Variants of a nanobody designed against the ribonuclease P protein component

The target was the protein component of ribonuclease P, the enzyme that trims precursor tRNAs, from Bacillota. The site consisted mostly of loops, with short stretches of strand and helix, and included both ends of the chain.

Target sequence: MLYTQPLNHNRDFCRMYSRGKSLAHPLLVTYVMKNKLGYNRLGITASKKIGNAVKRNRARRIIRQAYFQTEKQLGCGYDIVLVARGRTVLAKSTDLLPVFLSHAKKLGFLAQNITI

Starting nanobody sequence: QWQLVESGGGLVQAGGSLRLSCTASGFTIPPPRIGWYRQTAGNEREWVAFIRDDGIINYADSVEGRFTISRDNAKNTVYLQMNSLKPEDTAVYYCAALYGNRRTGRITPYWGQGTPVTVSS

Predicted structure:
């Protein structure tokens, strides 16, 4: 991804859960905070409630692919955490696209248009 | 071998304007994102405005509506027009080119030397 770096530190996840803006959908929970870095950071989580390691890894892959397909439509300077739900394992990445873009619009992190 | 050279900083009264320039040279691949950061004493650098290689522009909330970023590709130069300047805009302004590494996922900023801007009250 040209515009997004992994979010790797546990304290950043904890800050996101306590202070971030969020929206929930049966397929996806989205947390967002502004940052000062000039690029986005992305964390993806799937709890043990999702299922075994195979199901959790599938859910993460589905979310990561949906993010990758939408990355160019996003603004810059955001920390983003995406949380898998039970239904995520049963979905395709294309099912997540409208959900994630709706969250990005409502939470205010879509890209601005480039024109005048 | 690469170079980012800023110019146009200085002292200006509140409500005034400045135009910063950044000329890029020696980059083998055009940067996916180029623009501006600023830094005040005792704080981390913060992003201000970027223009992407596809022409999409992003502004920090604190400057949107007052600052305008533009690019002249023939001159390899990026401009920051700063209008309605406030004392809180006082900082060293850095040009930056941002590259993503697909293998590691890291975003690496390449920095210019910085140009100081002082806005007096």
């Amino acid at each position: 991804m040209l515009y997004t770096q992994p979010l790797n530190h546990n304290r950043d996840f904890c800050r996101m859960y306590s202070r971030g803006k969020s929206l929930a959908h049966p397929l996806l929970v989205t947390y967002v905070m502004k940052n000062k870095l000039g690029y986005n950071r992305l964390g993806i989580t799937a709890s043990k409630k999702i299922g075994n390691a195979v199901k959790r890894n599938r859910a993460r892959r589905i979310i990561r692919q949906a993010y990758f397909q939408t990355e160019k439509q996003l603004g810059c300077g955001y920390d983003i955490v995406l949380v898998a739900r039970g239904r995520t394992v049963l979905a395709k990445s294309t099912d997540l696209l409208p959900v994630f873009l709706s969250h990005a619009k409502k939470l205010g992190f879509l890209a601005q248009n480039i024109t005048i | 071998q690469w170079q980012l050279v800023e110019s146009g900083g200085g002292l200006v009264q509140a409500g005034g304007s400045l135009r910063l320039s950044c000329t890029a040279s020696g980059f083998t691949i055009p940067p996916p994102r180029i623009g501006w950061y600023r830094q005040t004493a005792g704080n981390e650098r913060e992003w201000v405005a970027f223009i992407r290689d596809d022409g999409i522009i992003n502004y920090a909330d604190s400057v949107e509506g007052r600052f305008t970023i533009s690019r002249d590709n023939a001159k390899n130069t990026v401009y920051l027009q700063m209008n309605s300047l406030k004392p809180e805009d006082t900082a060293v302004y850095y040009c930056a080119a941002l590259y993503g590494n697909r293998r590691t996922g890291r975003i690496t900023p390449y920095w210019g030397q910085g140009t100081p801007v002082t806005v007096s009250s």

All structures and binding outcomes here were computed, not measured. Numbering is sequential along each chain and follows no antibody scheme. The starting nanobody served as the first lead.

Trial 1. I57L changed a CDR2 residue that only grazed target Q112. Of the start and this variant, the better predicted binder was the variant, which became the current lead. L57 rested against target T115, and binder R33 gained contact with target Y39. Leucine branches farther from the backbone than isoleucine, which may have suited the target's C-terminal tail in this setting.

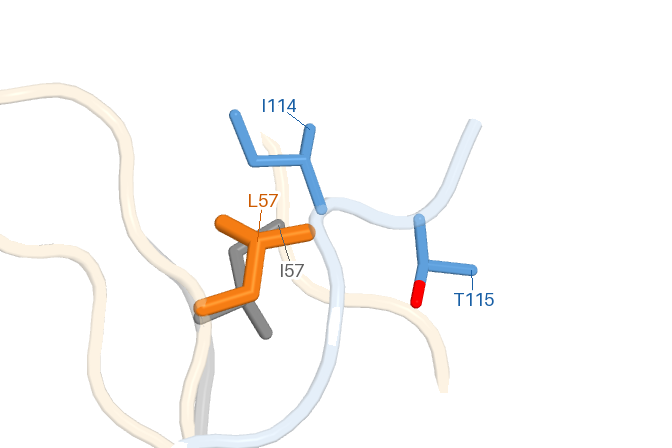
I57L is shown with the old side chain in gray, the new one in orange, and target I114 and T115 in blue. Here and below, any dashes link polar atoms that lie close in one sampled model; the text goes by what most predictions agree on, which may be fewer bonds.

Trial 2. L57T replaced the leucine lying against target T115. Compared with the current lead, it produced far looser predicted binding, and L57 stayed. The complex could not be modelled reliably, so a need for a larger, nonpolar side chain here is only an inference.

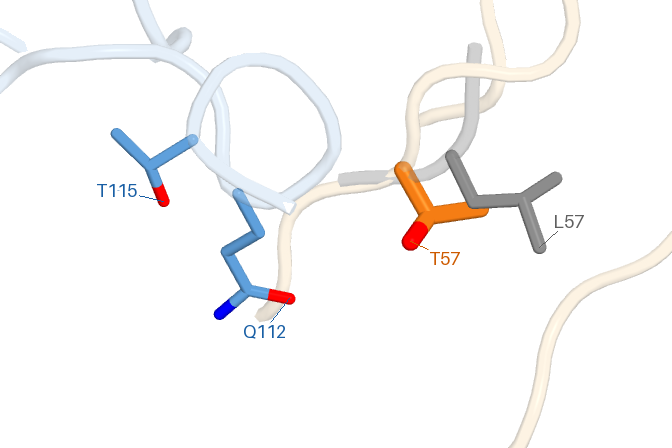
L57T is shown with target Q112 and T115.

Trial 3. N58F altered a CDR2 asparagine that touched target C76. With this swap the nanobody ended up a stronger predicted binder, and the change was kept. F58 covered target G75 as well as C76, and binder I107 gained packing against target Q5. Glycine leaves the backbone exposed, which probably offered the ring a flat surface.

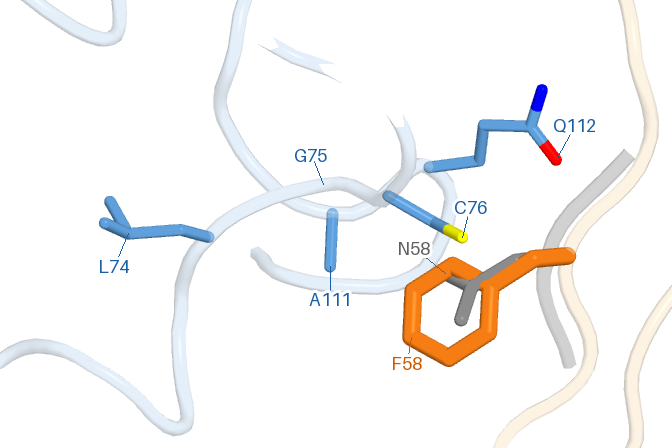
N58F is shown with target L74, G75 and C76.

Trial 4. R33M+F58D replaced the ring over target G75 and C76 and a CDR1 arginine that touched target Y3 and Y39 and hydrogen-bonded to the G38 backbone. Following these changes, the complex was predicted to be far less stable, and the pair was dropped. M33 met target Y3, Y39 and C76, and D58 formed a salt bridge with target K34, but the binder's framework lost packing against target K36 and L37. Trading a ring for a charge may have shifted the binder, although neither change was tested alone.

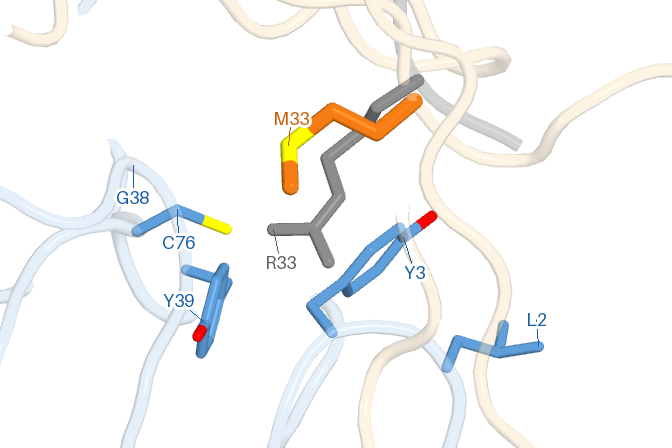
R33M is shown with target Y3, G38, Y39 and C76.

Trial 5. P32F+I107Y changed a CDR1 proline touching target Y3 and a CDR3 isoleucine that lay against target Y3, T4, Q5 and Y39, with a backbone hydrogen bond to Q5. The pair impaired predicted binding and was not kept. F32 made no consistent contact, while Y107 bonded to the target L2 backbone but lost T4 and the Q5 hydrogen bond. Either ring may have been too bulky beside the target's N-terminal segment.

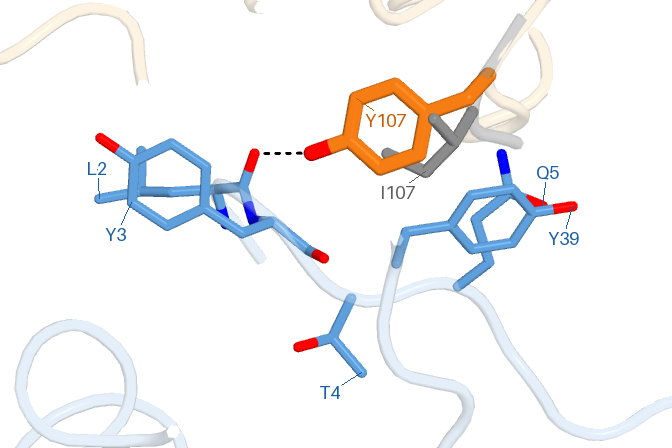
I107Y is shown with target L2, Y3, T4, Q5 and Y39.

Trial 6. R33E+L98N reversed the charge of the arginine contacting target Y3, G38 and Y39, and replaced a CDR3 leucine that brushed the last two. Of the two designs, the current lead remained the better predicted binder. E33 retained only target Y3, N98 scarcely reached target Y39, and binder Y59 lost its backbone hydrogen bond to target Q112. Reduced contact at position 33 is a plausible cause, but L98N may have contributed.

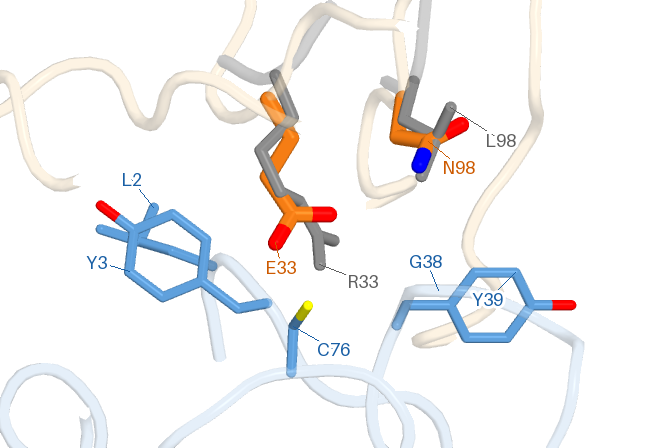
R33E+L98N is shown with target Y3, G38 and Y39.

Trial 7. D53L+I107Q replaced a CDR2 aspartate hydrogen-bonded to target Y3 and the isoleucine spanning target Y3 to Q5 and Y39. Relative to the current lead, the pair produced roughly equivalent predicted binding and was not adopted. L53 had no stable partner, while Q107 kept target Y3, Y39 and the backbone bond to Q5 and added a bond to the L2 backbone. Gains elsewhere, including a backbone bond between binder R102 and target M1, may have offset the losses.

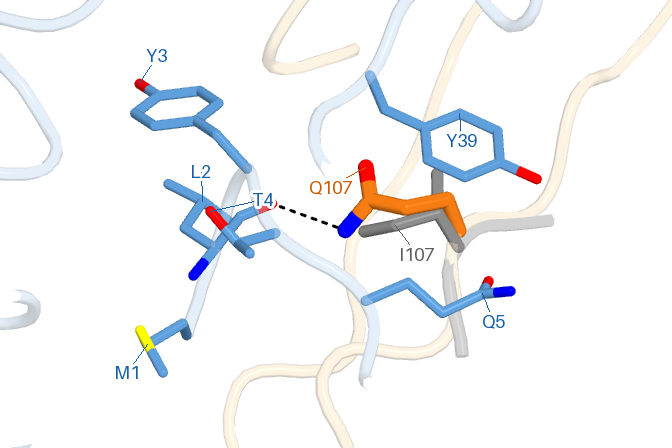
I107Q is shown with target L2, Y3, Q5 and Y39.

Trial 8. R52Y replaced a CDR2 arginine that lay against target Y3 and K72 and hydrogen-bonded to the K72 backbone. With tyrosine swapped in, the nanobody ended up a far weaker predicted binder, so R52 stayed. No dependable binding arrangement emerged. A rigid ring presumably could not reproduce the reach and hydrogen bonding of arginine.

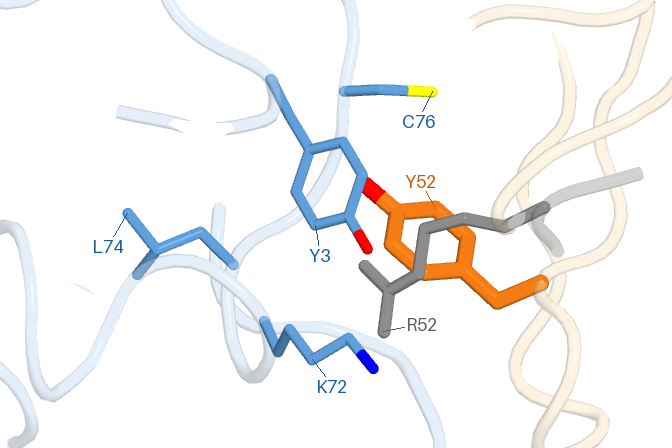
R52Y is shown with target Y3, K72, L74 and C76.

Trial 9. F58Y+I107D added a hydroxyl to the ring over target G75 and C76 and put a charge where isoleucine met target Y3 to Q5 and Y39. Following these changes, the modelled complex was far less stable, and both were discarded. Y58 kept its packing and bonded to the target L74 backbone, whereas D107 lost steady contact. Binder residues 99 to 101 made new backbone bonds to the target's N-terminal segment, while framework contacts with target K36 were lost. This rearrangement suggests the aspartate as the likelier cause, though it was not isolated.

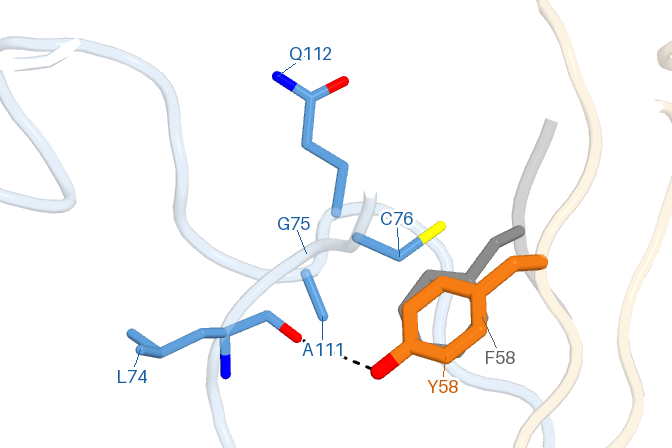
F58Y is shown with target L74, G75 and C76.

Trial 10. R33M+G100L replaced the arginine contacting target Y3, G38 and Y39 and a CDR3 glycine with no consistent contact. The pair improved predicted binding and became part of the current lead. M33 sat against target Y3 and C76, L100 reached target L2, and binder E44 gained a salt bridge with target K36. Added nonpolar contact probably helped, although the credit cannot be divided. Since R33M was also present in trial 4, F58D now appeared the likelier source of that loss.

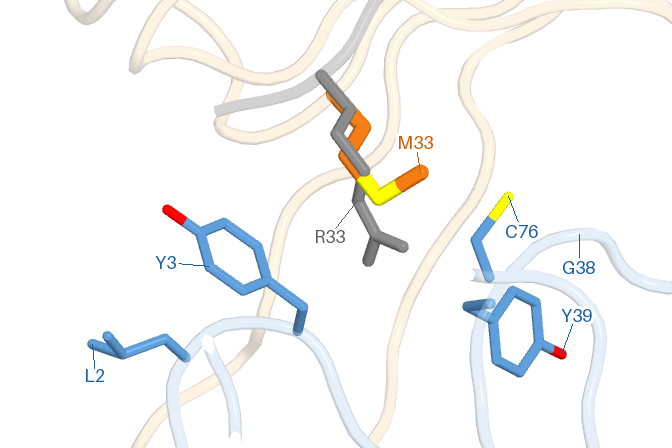
R33M is shown with target L2, Y3, Y39 and C76.

Trial 11. F58H+L100F changed the ring over target G75 and C76 and the leucine against target L2. Between this variant and the current lead, the better predicted binder was the lead, which was retained. Both new residues kept those partners, with H58 adding target A111 and F100 adding target M1. However, binder M33 lost target C76 and binder E44 lost target K36. Those losses, or the greater polarity of histidine, may have outweighed the gains.

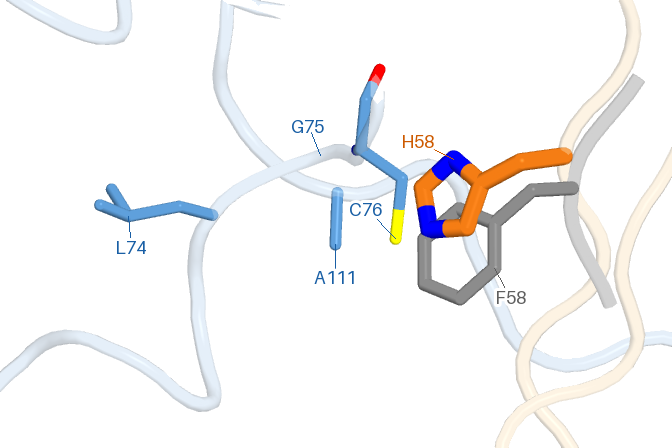
F58H is shown with target G75, C76 and A111.

Trial 12. I56V+L57I altered two CDR2 residues, the first skimming target I114 and T115 and the second now resting on target I116. Compared with the current lead, the pair produced similar predicted binding and was not carried forward. Both new residues only grazed target N113, while binder L98 gained packing against target Y39. The advantage of leucine in trial 1 therefore seemed to depend on its surroundings.

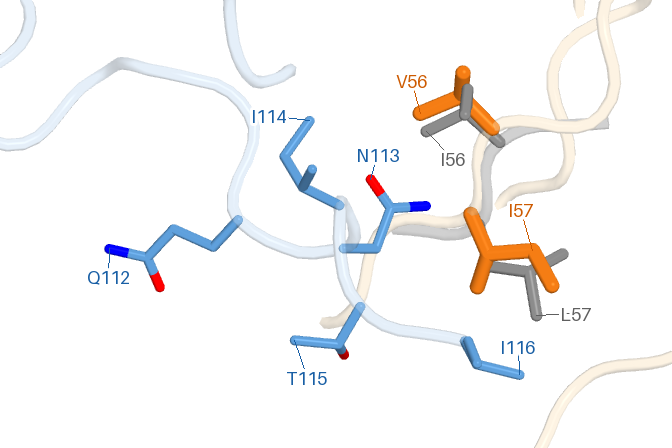
I56V+L57I is shown with target Q112 through I116.

Trial 13. R52W replaced the arginine that touched target Y3 and K72 and bonded to the K72 backbone. The swap left the nanobody a much weaker predicted binder and was rejected. As with tyrosine, no trustworthy complex was obtained, suggesting that this position accommodates large aromatic rings poorly.

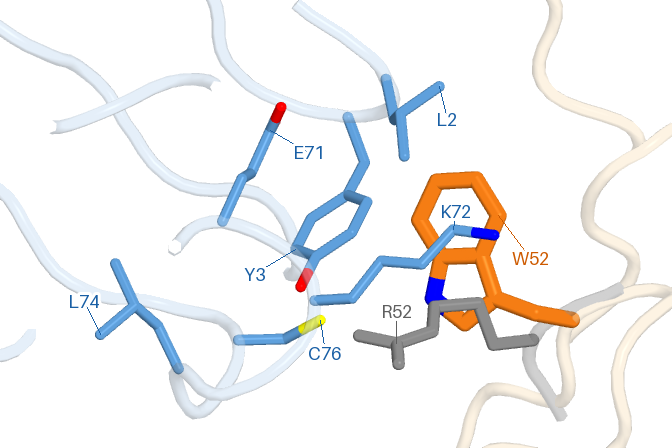
R52W is shown with target Y3, E71, K72 and L74.

Trial 14. F58I exchanged the ring over target G75 and C76 for a branched aliphatic side chain. Following this change, the complex was predicted to be less stable, and F58 stayed. I58 reached only target C76, and despite some gains elsewhere, binder W47 lost target C76 and binder E44 lost target K36. Hydrophobicity alone seemed insufficient without a flat face to cover target G75.

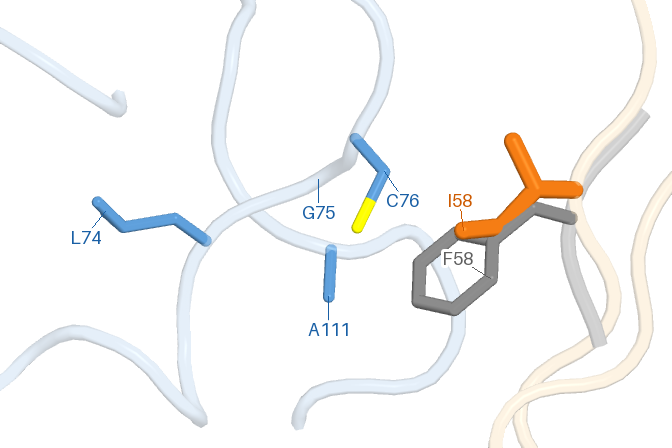
F58I is shown with target L74, G75, C76 and A111.

Trial 15. I51T placed a smaller, polar side chain at a CDR2 position with no regular target contact. It left predicted binding essentially unmoved and was not adopted. T51 also made no lasting contact, which probably explains the tolerance.

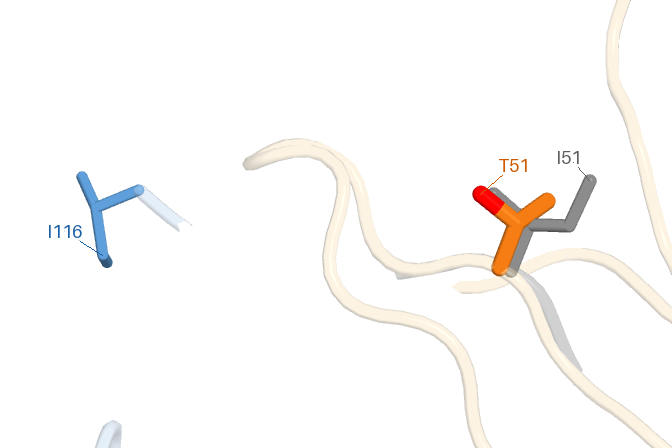
I51T is shown with target I116.

Trial 16. I107V shortened the side chain lying against target Y3, T4, Q5 and Y39. Neither the variant nor the current lead was clearly the better predicted binder, so I107 stayed. V107 packed only against target Y39 but preserved the backbone hydrogen bond to Q5. Those two contacts may matter more than the breadth of packing.

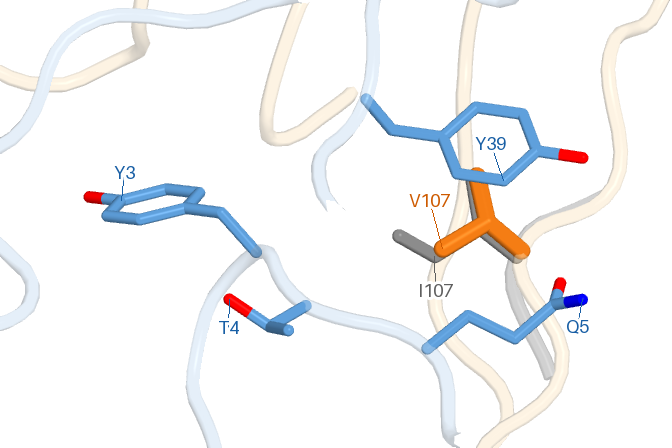
I107V is shown with target Y3, T4, Q5 and Y39.

The best design overall came from trial 10 and carried R33M+I57L+N58F+G100L. It was predicted to bind far better than the start, and its interface was modelled with confidence.

Final nanobody sequence: QWQLVESGGGLVQAGGSLRLSCTASGFTIPPPMIGWYRQTAGNEREWVAFIRDDGILFYADSVEGRFTISRDNAKNTVYLQMNSLKPEDTAVYYCAALYLNRRTGRITPYWGQGTPVTVSS

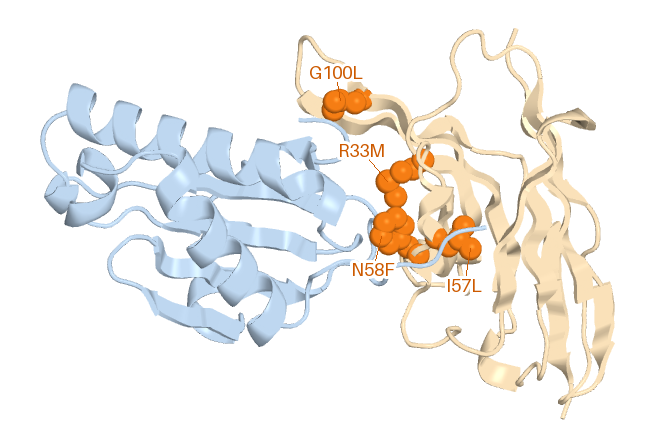
The final complex is shown with the target in pale blue, the binder in pale orange, and side chains that differ from the start as orange spheres.

The predictions favor a binder that holds target K34 to G38 mainly through its framework. In the final model, binder Y37 and W47 supplied packing and hydrogen bonds to the target backbone, while binder E44 and D61 paired with target K36 and K34, although none of these positions was varied. In CDR2, the predictions favor arginine at 52 to reach the target K72 backbone, a nonpolar residue such as leucine at 57 beside the target's tail, and a flat, nonpolar ring at 58 over target G75 and C76. Around the target's N-terminus, they favor methionine at 33 together with leucine at 100, and a residue at 107, such as isoleucine or valine, that keeps contact with target Y39 and the backbone bond to Q5. They argue against aromatic rings at binder position 52, threonine at 57 and isoleucine at 58. Acidic residues at 33, 58 or 107, rings at 32, 100 or 107, and histidine at 58 also appear unfavorable, but that evidence came only from paired changes.